# Side-chain replacements in a nanobody directed against Recombinase NinB

The target is Recombinase NinB, with the sequence: MAEHLKVKDMIVLKWNLTKDNLANLTTKLRSLDWTKHWRVTVVESKANRSLEQNLRLWELYTSIGNHLGIEKDKIHDLMGYKFLRYQTEIAGMPVELVKSTTKLDTQAMSEYQHQVEIWAQTMGWEWDL

The starting nanobody, numbered sequentially along its chain, is: QVQLAESGGGLVQPGGSLRLSCSASGGISDLYYFGWYRQAPGKQRELVASILLLFGPSTNYADSVKGRFTISRDNVEKRVYLEMNNLKPEDTAVYYCNAMDFEDAYWGQGTQVTVSS

Co-folded model of the target and the binder:
Amino acid sequence: MAEHLKVKDMIVLKWNLTKDNLANLTTKLRSLDWTKHWRVTVVESKANRSLEQNLRLWELYTSIGNHLGIEKDKIHDLMGYKFLRYQTEIAGMPVELVKSTTKLDTQAMSEYQHQVEIWAQTMGWEWDL
Amino acid sequence: QVQLAESGGGLVQPGGSLRLSCSASGGISDLYYFGWYRQAPGKQRELVASILLLFGPSTNYADSVKGRFTISRDNVEKRVYLEMNNLKPEDTAVYYCNAMDFEDAYWGQGTQVTVSS
């Protein structure tokens, strides 16, 4: 979804750079049309979960919500409050916040979804199959 | 540990009304979700109505009962109710109260509702 928000820029090459694949990227860059001017943008990857995990998460929320009669957005809020709370300070005042699921890396997302599934099963929920 | 108890079931003619009640040991003030579920013979348990008190309070109803059933909560009486109006034979089932706090979910033992001529 976020990539469709950059409708004005055409992206010819997207590459998840690692030390091990640098030579392969170099080969790809050599194959460009060098009669044109190219801009290369390198950013630190901040994606901590796959698109597939995000889609599965919202399918999970929707399924649980159908079982309980709760809209998926409120399931999201409820599960975050139950499993993702943390303590911090804002302007010197102690506060409790809920960690964004977009800040979870792949491992943390898997653990969170598992916790949600286990809890939902205690409510009589199971995947529809 | 919360214990739920349902009451108010019975036999009623089509078009009639019943009011189910659910009480909780220790009261209902710490409970943020209430659901009424029902199970007819040979069918899976299904949601009838629910109240969520968090993240913008809301209620939900199964399509088959919208406009006929009303879920409500009374903190003074420490009860959750299901008002059932214009009852139909297909509403015949055992009705279960469900509630949650942040520790656990709780179920009642069920009360029979029979709608028959």

All structures and effects are computed rather than measured, each effect coming from a comparison of predicted interfaces.

## CDR2 and its neighbours

The first variant carries L52F, at a CDR2 position where the binder's leucine rests against Ile70 and Lys74 of the target. The mutant is predicted to bind more avidly than the starting design and becomes the current lead. Phe52 keeps both contacts and adds the target's Leu78, although the binder's Met100 loses touch with target Leu68. The larger ring probably covers more of this hydrophobic surface.

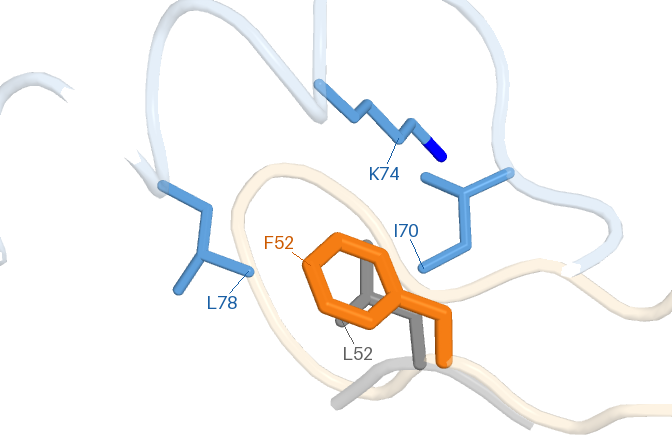
L52F beside target Ile70, Lys74 and Leu78, with the old side chain in gray, the new one in orange and target residues in blue. Only one of the repeated predictions is pictured each time, with dashes for its possible hydrogen bonds; the discussion ignores those that don't recur across predictions.

Y32W/S50N/P57D/S58N alters CDR1 and CDR2 together. Tyr32 lies against target Leu78, Ser50 hydrogen bonds to the backbone of target Leu68 and Gly69, Pro57 grazes target Lys74, and Ser58 hydrogen bonds to that lysine. With these replacements, predicted affinity falls steeply. The variant cannot be placed reliably on the target. Longer side chains may not fit where the serines bond, but no single replacement can be blamed.

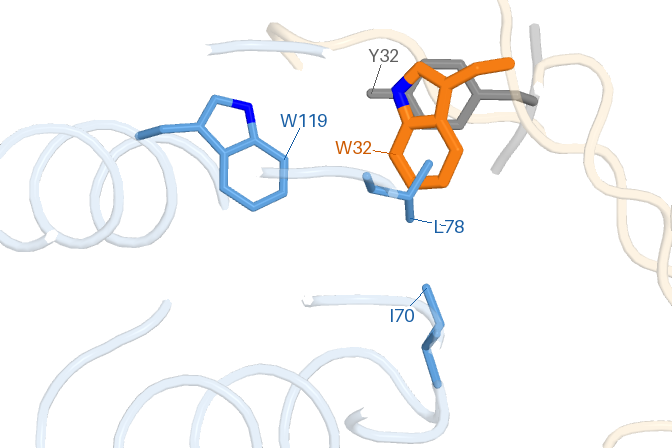
Y32W with target Ile70, Leu78 and Trp119.

L54V/F55Y/G56S concerns the tip of CDR2, where Leu54 brushes the target's Lys74 and Leu78, Phe55 lies on its Asp77 and Leu78, and the Gly56 backbone bonds to its Lys74. The expectation is that this combination greatly weakens binding. Val54 makes no stable contact, and Ser56 retains the backbone bond. Tyr55 stays on Asp77 and bonds to its backbone but leaves Leu78, so lost hydrophobic packing may outweigh the new polar contact.

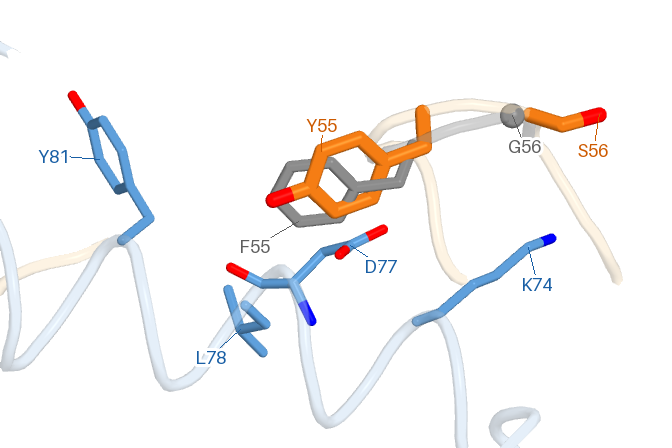
F55Y/G56S with target Lys74, Asp77, Leu78 and Tyr81.

G56Y changes that glycine alone, whose only contact is its backbone bond to target Lys74. Predicted affinity is diminished relative to the current lead. The bond survives, so the contacts do not explain the loss. Glycine may allow a loop conformation that other residues adopt less easily.

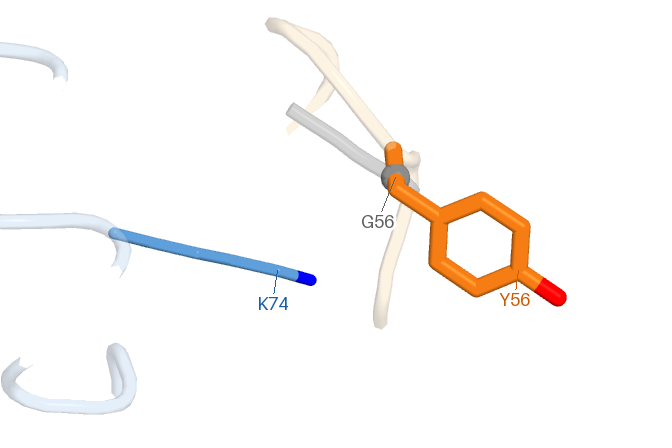
G56Y beside target Lys74.

## Around CDR1 and CDR3

E103F replaces a CDR3 glutamate that has no stable contact with the target. It has a neutral influence on modelled binding and is not carried forward. The phenylalanine makes no lasting contact either, presumably because the loop holds it away from the surface.

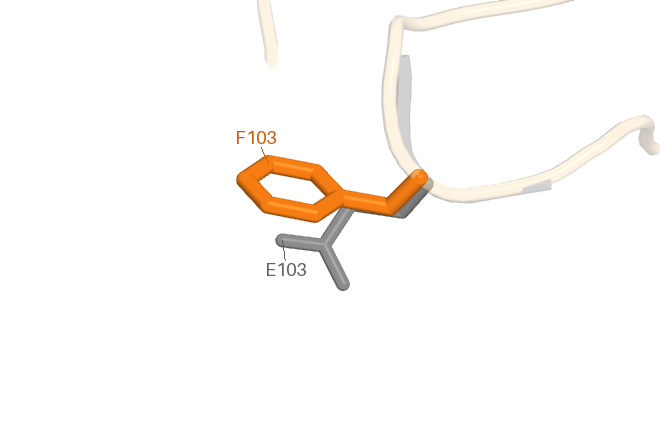
E103F, with no target residue near enough to be drawn.

Y32F/P57N/S58Y revisits Tyr32, on target Leu78, together with Pro57 and Ser58, which respectively graze and bond to target Lys74. These replacements sharply reduce predicted affinity. Phe32 still meets Leu78, but Asn57 makes no stable contact and Tyr58 merely leans on Lys74. The backbone bond from the binder's Gly56 also disappears. Losing both hydrogen bonds to the lysine is a plausible cause.

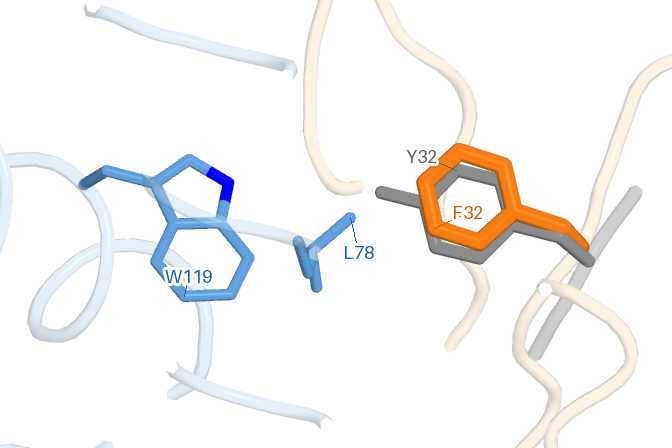
Y32F with target Leu78 and Trp119.

In Y33M/S58Q/N98T, the original Tyr33 bonds to the backbone of target Leu68 and packs against Leu68 and Ile70. Ser58 bonds to target Lys74, and Asn98 only skims target Met123. The mutant should, by prediction, bind far less avidly than the current lead. No dependable binding mode emerges. Methionine cannot reproduce the tyrosine's hydroxyl bond and glutamine has a longer reach than serine, so two anchors may be disturbed at once.

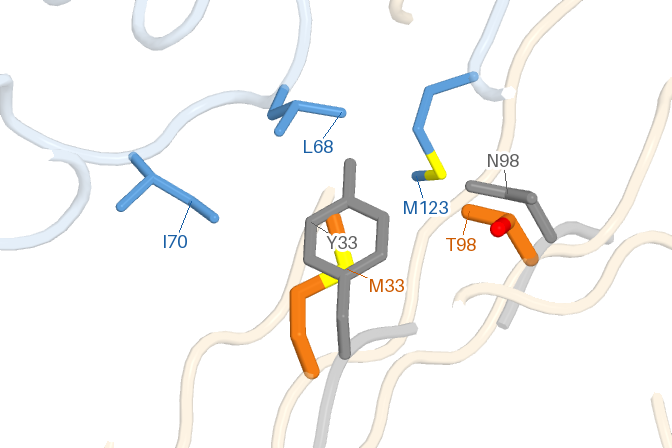
Y33M/N98T with target Leu68, Ile70 and Met123.

Y33N changes only that tyrosine, with its bond to target Leu68 and its packing on Leu68 and Ile70. Computed affinity drops a long way. Asn33 reaches only Ile70, and the nanobody shifts on the target. The binder's Tyr37 and Ser50 lose their bonds to the backbone of His67 and Leu68, respectively, and its Phe55 moves from Leu78 to Tyr81. New packing by the binder's Met100 and Phe102 does not compensate. Tyr33 thus appears to set the position of the wider interface.

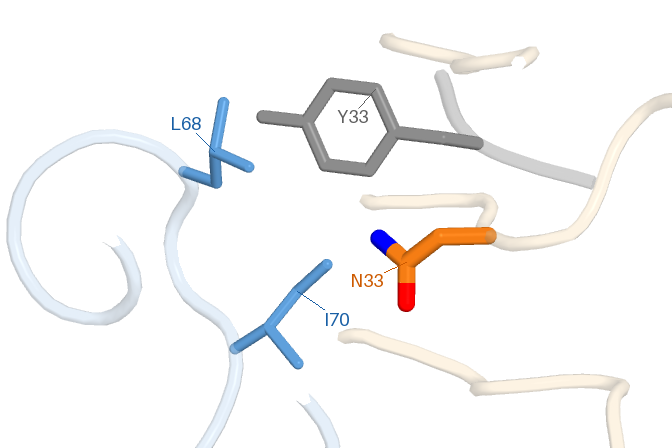
Y33N with target Leu68 and Ile70.

A105P replaces a CDR3 alanine that rests on target Met123. It is expected to leave binding essentially unchanged, and the current lead stands. Pro105 touches Thr122 as well as Met123, the binder's Tyr33 reaches Met123, and its Phe102 backbone bonds to target Lys82. These additions evidently count for little, and proline seems simply to be tolerated.

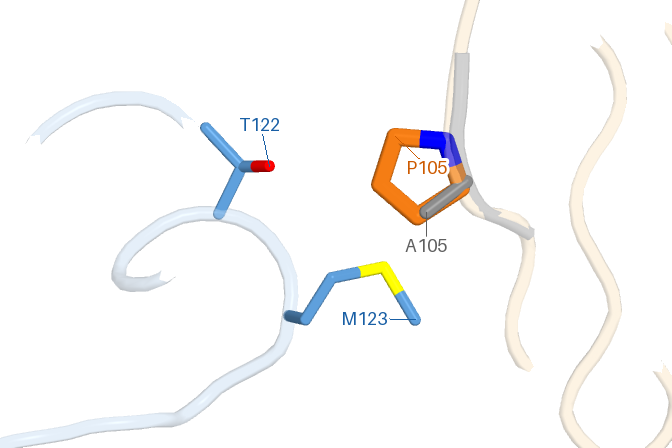
A105P with target Thr122 and Met123.

F34V/M100F/F102P/E103F combines one CDR1 replacement with three in CDR3. Phe34 and Glu103 have no stable target contacts, Met100 lies on the target's Trp119 and Met123, and Phe102 lies on its Tyr81. Predicted affinity improves, making this variant the current lead. Phe100 spans Leu78, Trp119 and Met123, whereas Pro102 only grazes Lys82, and Val34 and Phe103 make no steady contact. Elsewhere, the binder's Tyr33 and Asn98 gain packing on Met123 and its Tyr37 on His67, while its Tyr32 leaves Leu78. An aromatic ring joining three hydrophobic residues is an attractive explanation, but its contribution is not isolated.

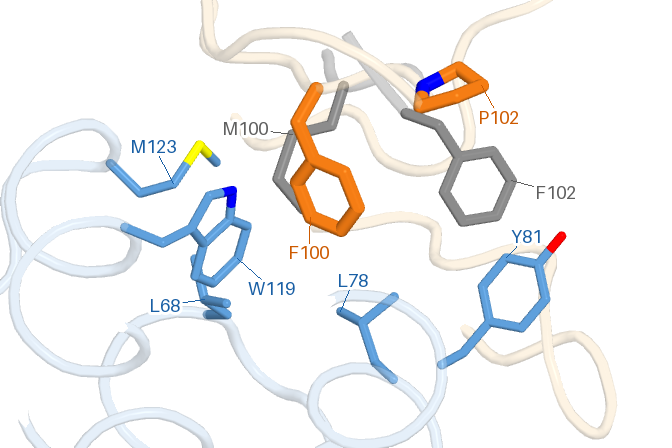
M100F/F102P with target Leu68, Leu78, Tyr81, Trp119 and Met123.

## The surface around target Leu78 and Met123

F52L/F55Y/F100E/A105G alters three phenylalanines that share target Leu78. Phe52 also touches the target's Ile70 and Lys74, Phe55 its Asp77, and Phe100 its Trp119 and Met123, while Ala105 now meets Thr122 and Met123. The combination strongly disfavors modelled binding, and the complex has no well-defined arrangement. Undoing L52F while placing a carboxylate against a hydrophobic patch could account for this.

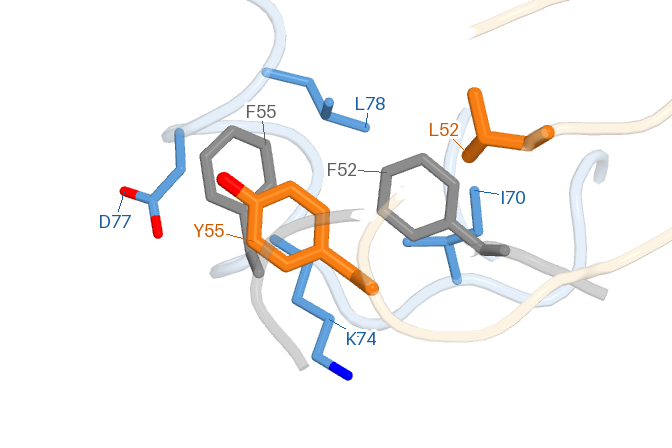
F52L/F55Y with target Ile70, Lys74, Asp77 and Leu78.

F55R/G56D/A99L/F100A again removes Phe55 from target Asp77 and Leu78, and Phe100 from target Leu78, Trp119 and Met123. It also replaces Gly56, bonded to target Lys74, and Ala99, which skims target Met123. These replacements reduce predicted affinity. Arg55 forms a salt bridge with Asp77 and Asp56 keeps the backbone bond, but Leu99 has no stable contact and Ala100 reaches only Met123. The binder's Asn98 leaves Met123, while its Tyr32 packs on Leu78 and Trp119 and bonds to the latter. The new interactions apparently cannot repay the loss of two rings and the glycine.

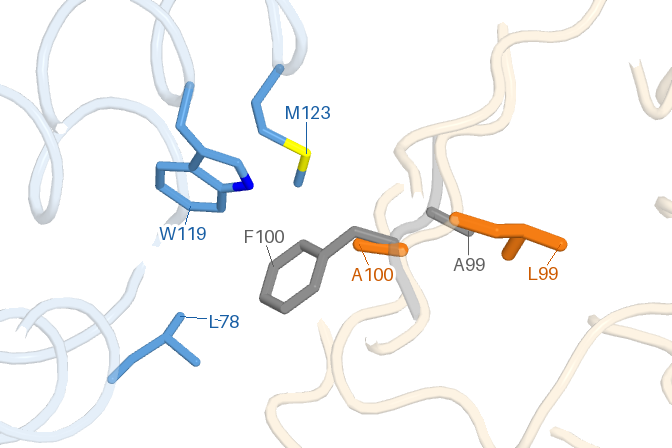
A99L/F100A with target Leu78, Trp119 and Met123.

A105P returns in the altered CDR3, where the alanine touches target Thr122 and Met123. The mutant is predicted to bind much as the current lead does and is set aside. Proline preserves both contacts, and the binder's Phe103 now packs against target Leu78, Tyr81 and Lys82. Why this brings no clear gain is not apparent from the contacts.

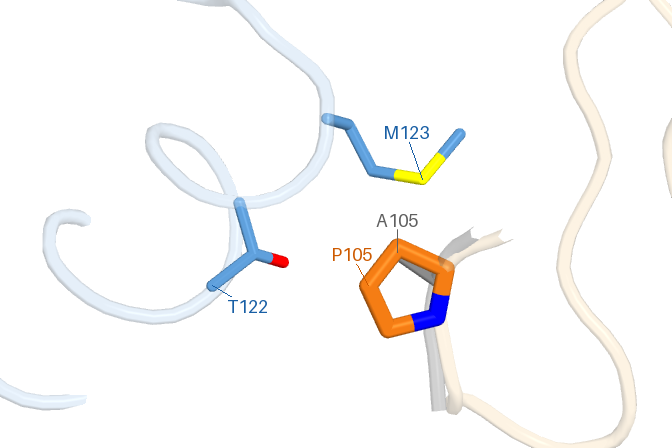
A105P in the altered CDR3, with target Thr122 and Met123.

Y33W/L54W/F55Y/F100H spans all three loops. On the target, Tyr33 bonds to Leu68 and covers Leu68, Ile70 and Met123; Leu54 brushes Lys74 and Leu78; Phe55 meets Asp77 and Leu78; and Phe100 meets Leu78, Trp119 and Met123. Predicted affinity declines severely, and no trustworthy placement is found. Every new residue is aromatic, which suggests that size and polarity matter as well as the presence of a ring.

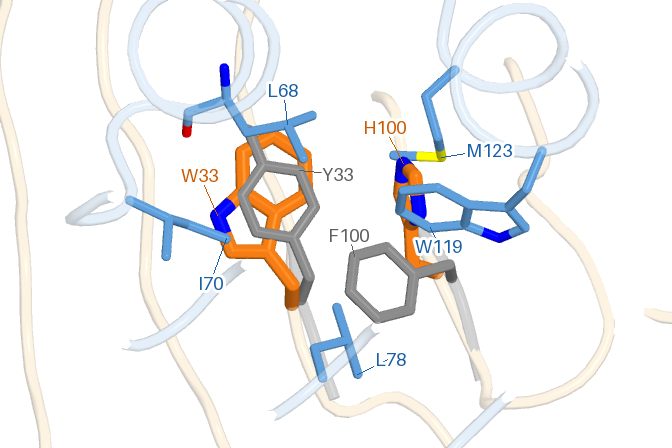
Y33W/F100H laid onto the current lead's pose, with target Leu68, Ile70, Leu78, Trp119 and Met123.

## The loop margins and the Trp119 patch

L53K introduces a charge at a CDR2 leucine with no stable target contact. Binding is expected to stay about the same, so the current lead is kept. Lys53 also stays clear of the target, probably leaving its charge in solvent.

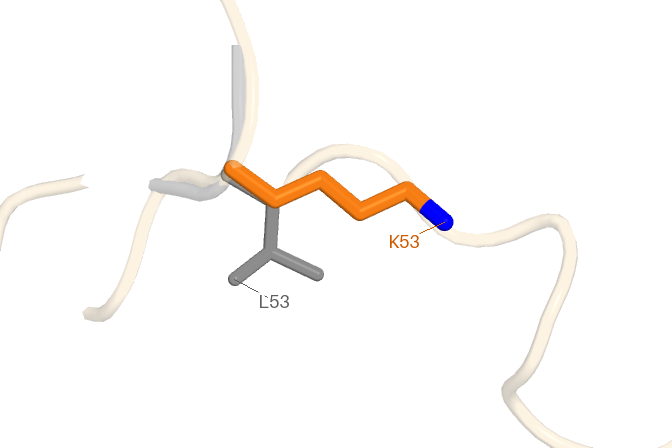
L53K, with no target residue within drawing distance.

S50L/F55E/A99W/A105M replaces Ser50, bonded to the target's Leu68 backbone, and Phe55, on its Asp77 and Leu78. The two alanines lie by target Met123, Ala99 only marginally and Ala105 also touching Thr122. Computed affinity is greatly diminished, and the binding mode becomes uncertain. Leucine lacks the serine's hydroxyl, glutamate could repel Asp77, and the larger CDR3 residues may crowd the surface, though these effects cannot be separated.

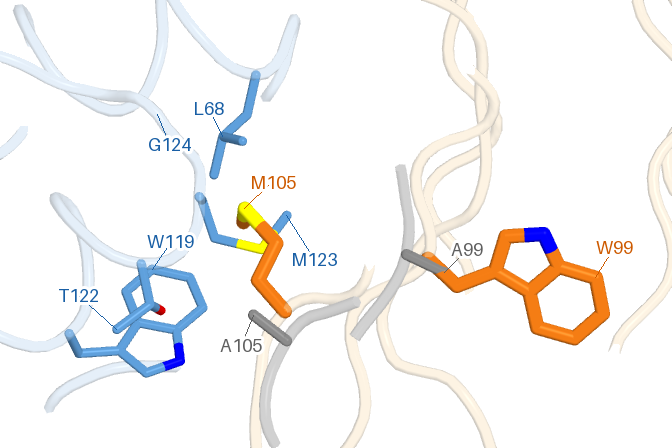
A99W/A105M laid onto the current lead's pose, with target Leu68, Trp119, Thr122, Met123 and Gly124.

L31F/L53K/A105P changes two leucines without stable target contacts, in CDR1 and CDR2, and the alanine on target Thr122 and Met123. Together they favor modelled binding, and the variant becomes the current lead. Phe31 and Lys53 remain out of contact, Pro105 touches only Thr122, and Phe103 settles on target Leu78, Tyr81 and Lys82. A105P alone produces that packing without a gain, and L53K alone is also neutral. The benefit may therefore arise indirectly from L31F or from the combination, and the contacts do not settle which.

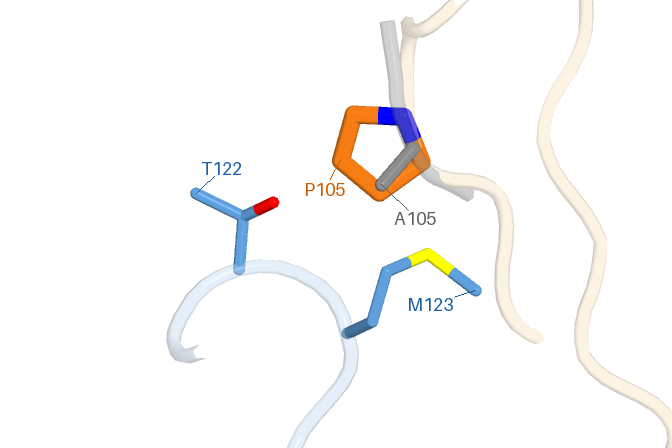
A105P with target Thr122 and Met123.

F103D replaces a ring that now lies against the target's Leu78, Tyr81, Lys82 and Trp119, with a backbone bond to Trp119. The replacement reduces predicted affinity and is not kept. Asp103 makes no stable contact, despite the nearby lysine, although the binder's Pro105 gains target Met123. Given the earlier neutrality of E103F, phenylalanine here seems to help only once the loop brings it to the surface.

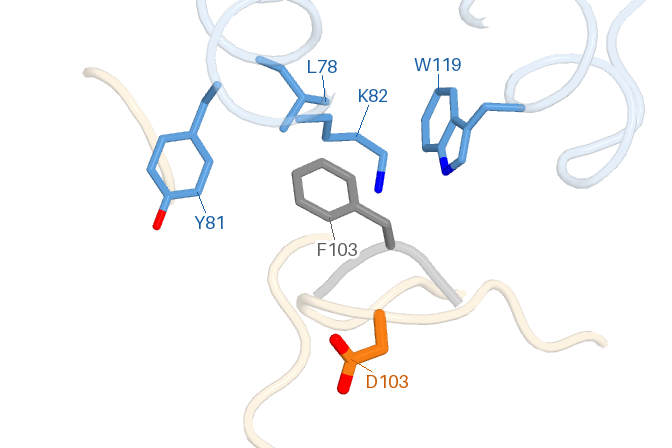
F103D with target Leu78, Tyr81, Lys82 and Trp119.

## What the target asks of a binder

The best design carries L31F/F34V/L52F/L53K/M100F/F102P/E103F/A105P. It is predicted to bind far better than the starting design, through a confidently modelled interface.

Its sequence is: QVQLAESGGGLVQPGGSLRLSCSASGGISDFYYVGWYRQAPGKQRELVASIFKLFGPSTNYADSVKGRFTISRDNVEKRVYLEMNNLKPEDTAVYYCNAFDPFDPYWGQGTQVTVSS

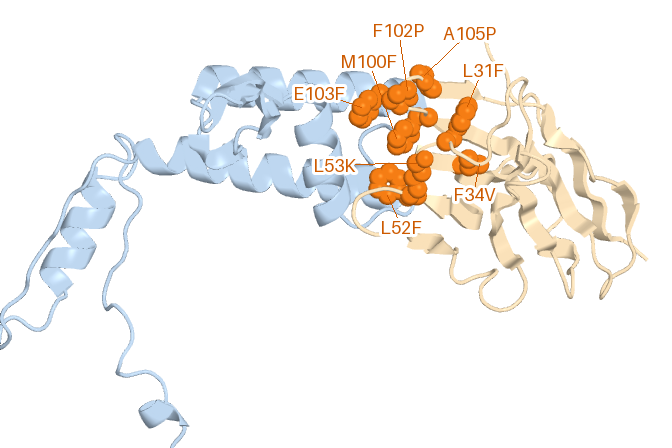
The final complex, with the target in pale blue, the binder in pale orange and side chains differing from the start as orange spheres.

The predictions favor an aromatic cluster around target Leu78, formed by the binder's Phe52, Phe55, Phe100 and Phe103 and extending to target Ile70, Tyr81, Trp119 and Met123. Single replacements support phenylalanine at 52 and 103, whereas the evidence for 55 and 100 comes only from combinations.

They also favor keeping the hydrogen bonds around this cluster. The binder's Tyr33 and Ser50 hold the Leu68 backbone, and its Gly56 and Ser58 hold Lys74. Tyr33 and Gly56 each prove sensitive when changed alone. The framework residues Tyr37 and Trp107 bond to the target backbone at His67 and Thr122, but are untested.

Position 53 tolerates lysine and position 105 proline. The changes to avoid, on these predictions, are shortening Tyr33, enlarging Gly56 or the bonded serines, and exchanging the clustered phenylalanines for small, polar or charged residues, even where a new hydrogen bond or salt bridge is on offer.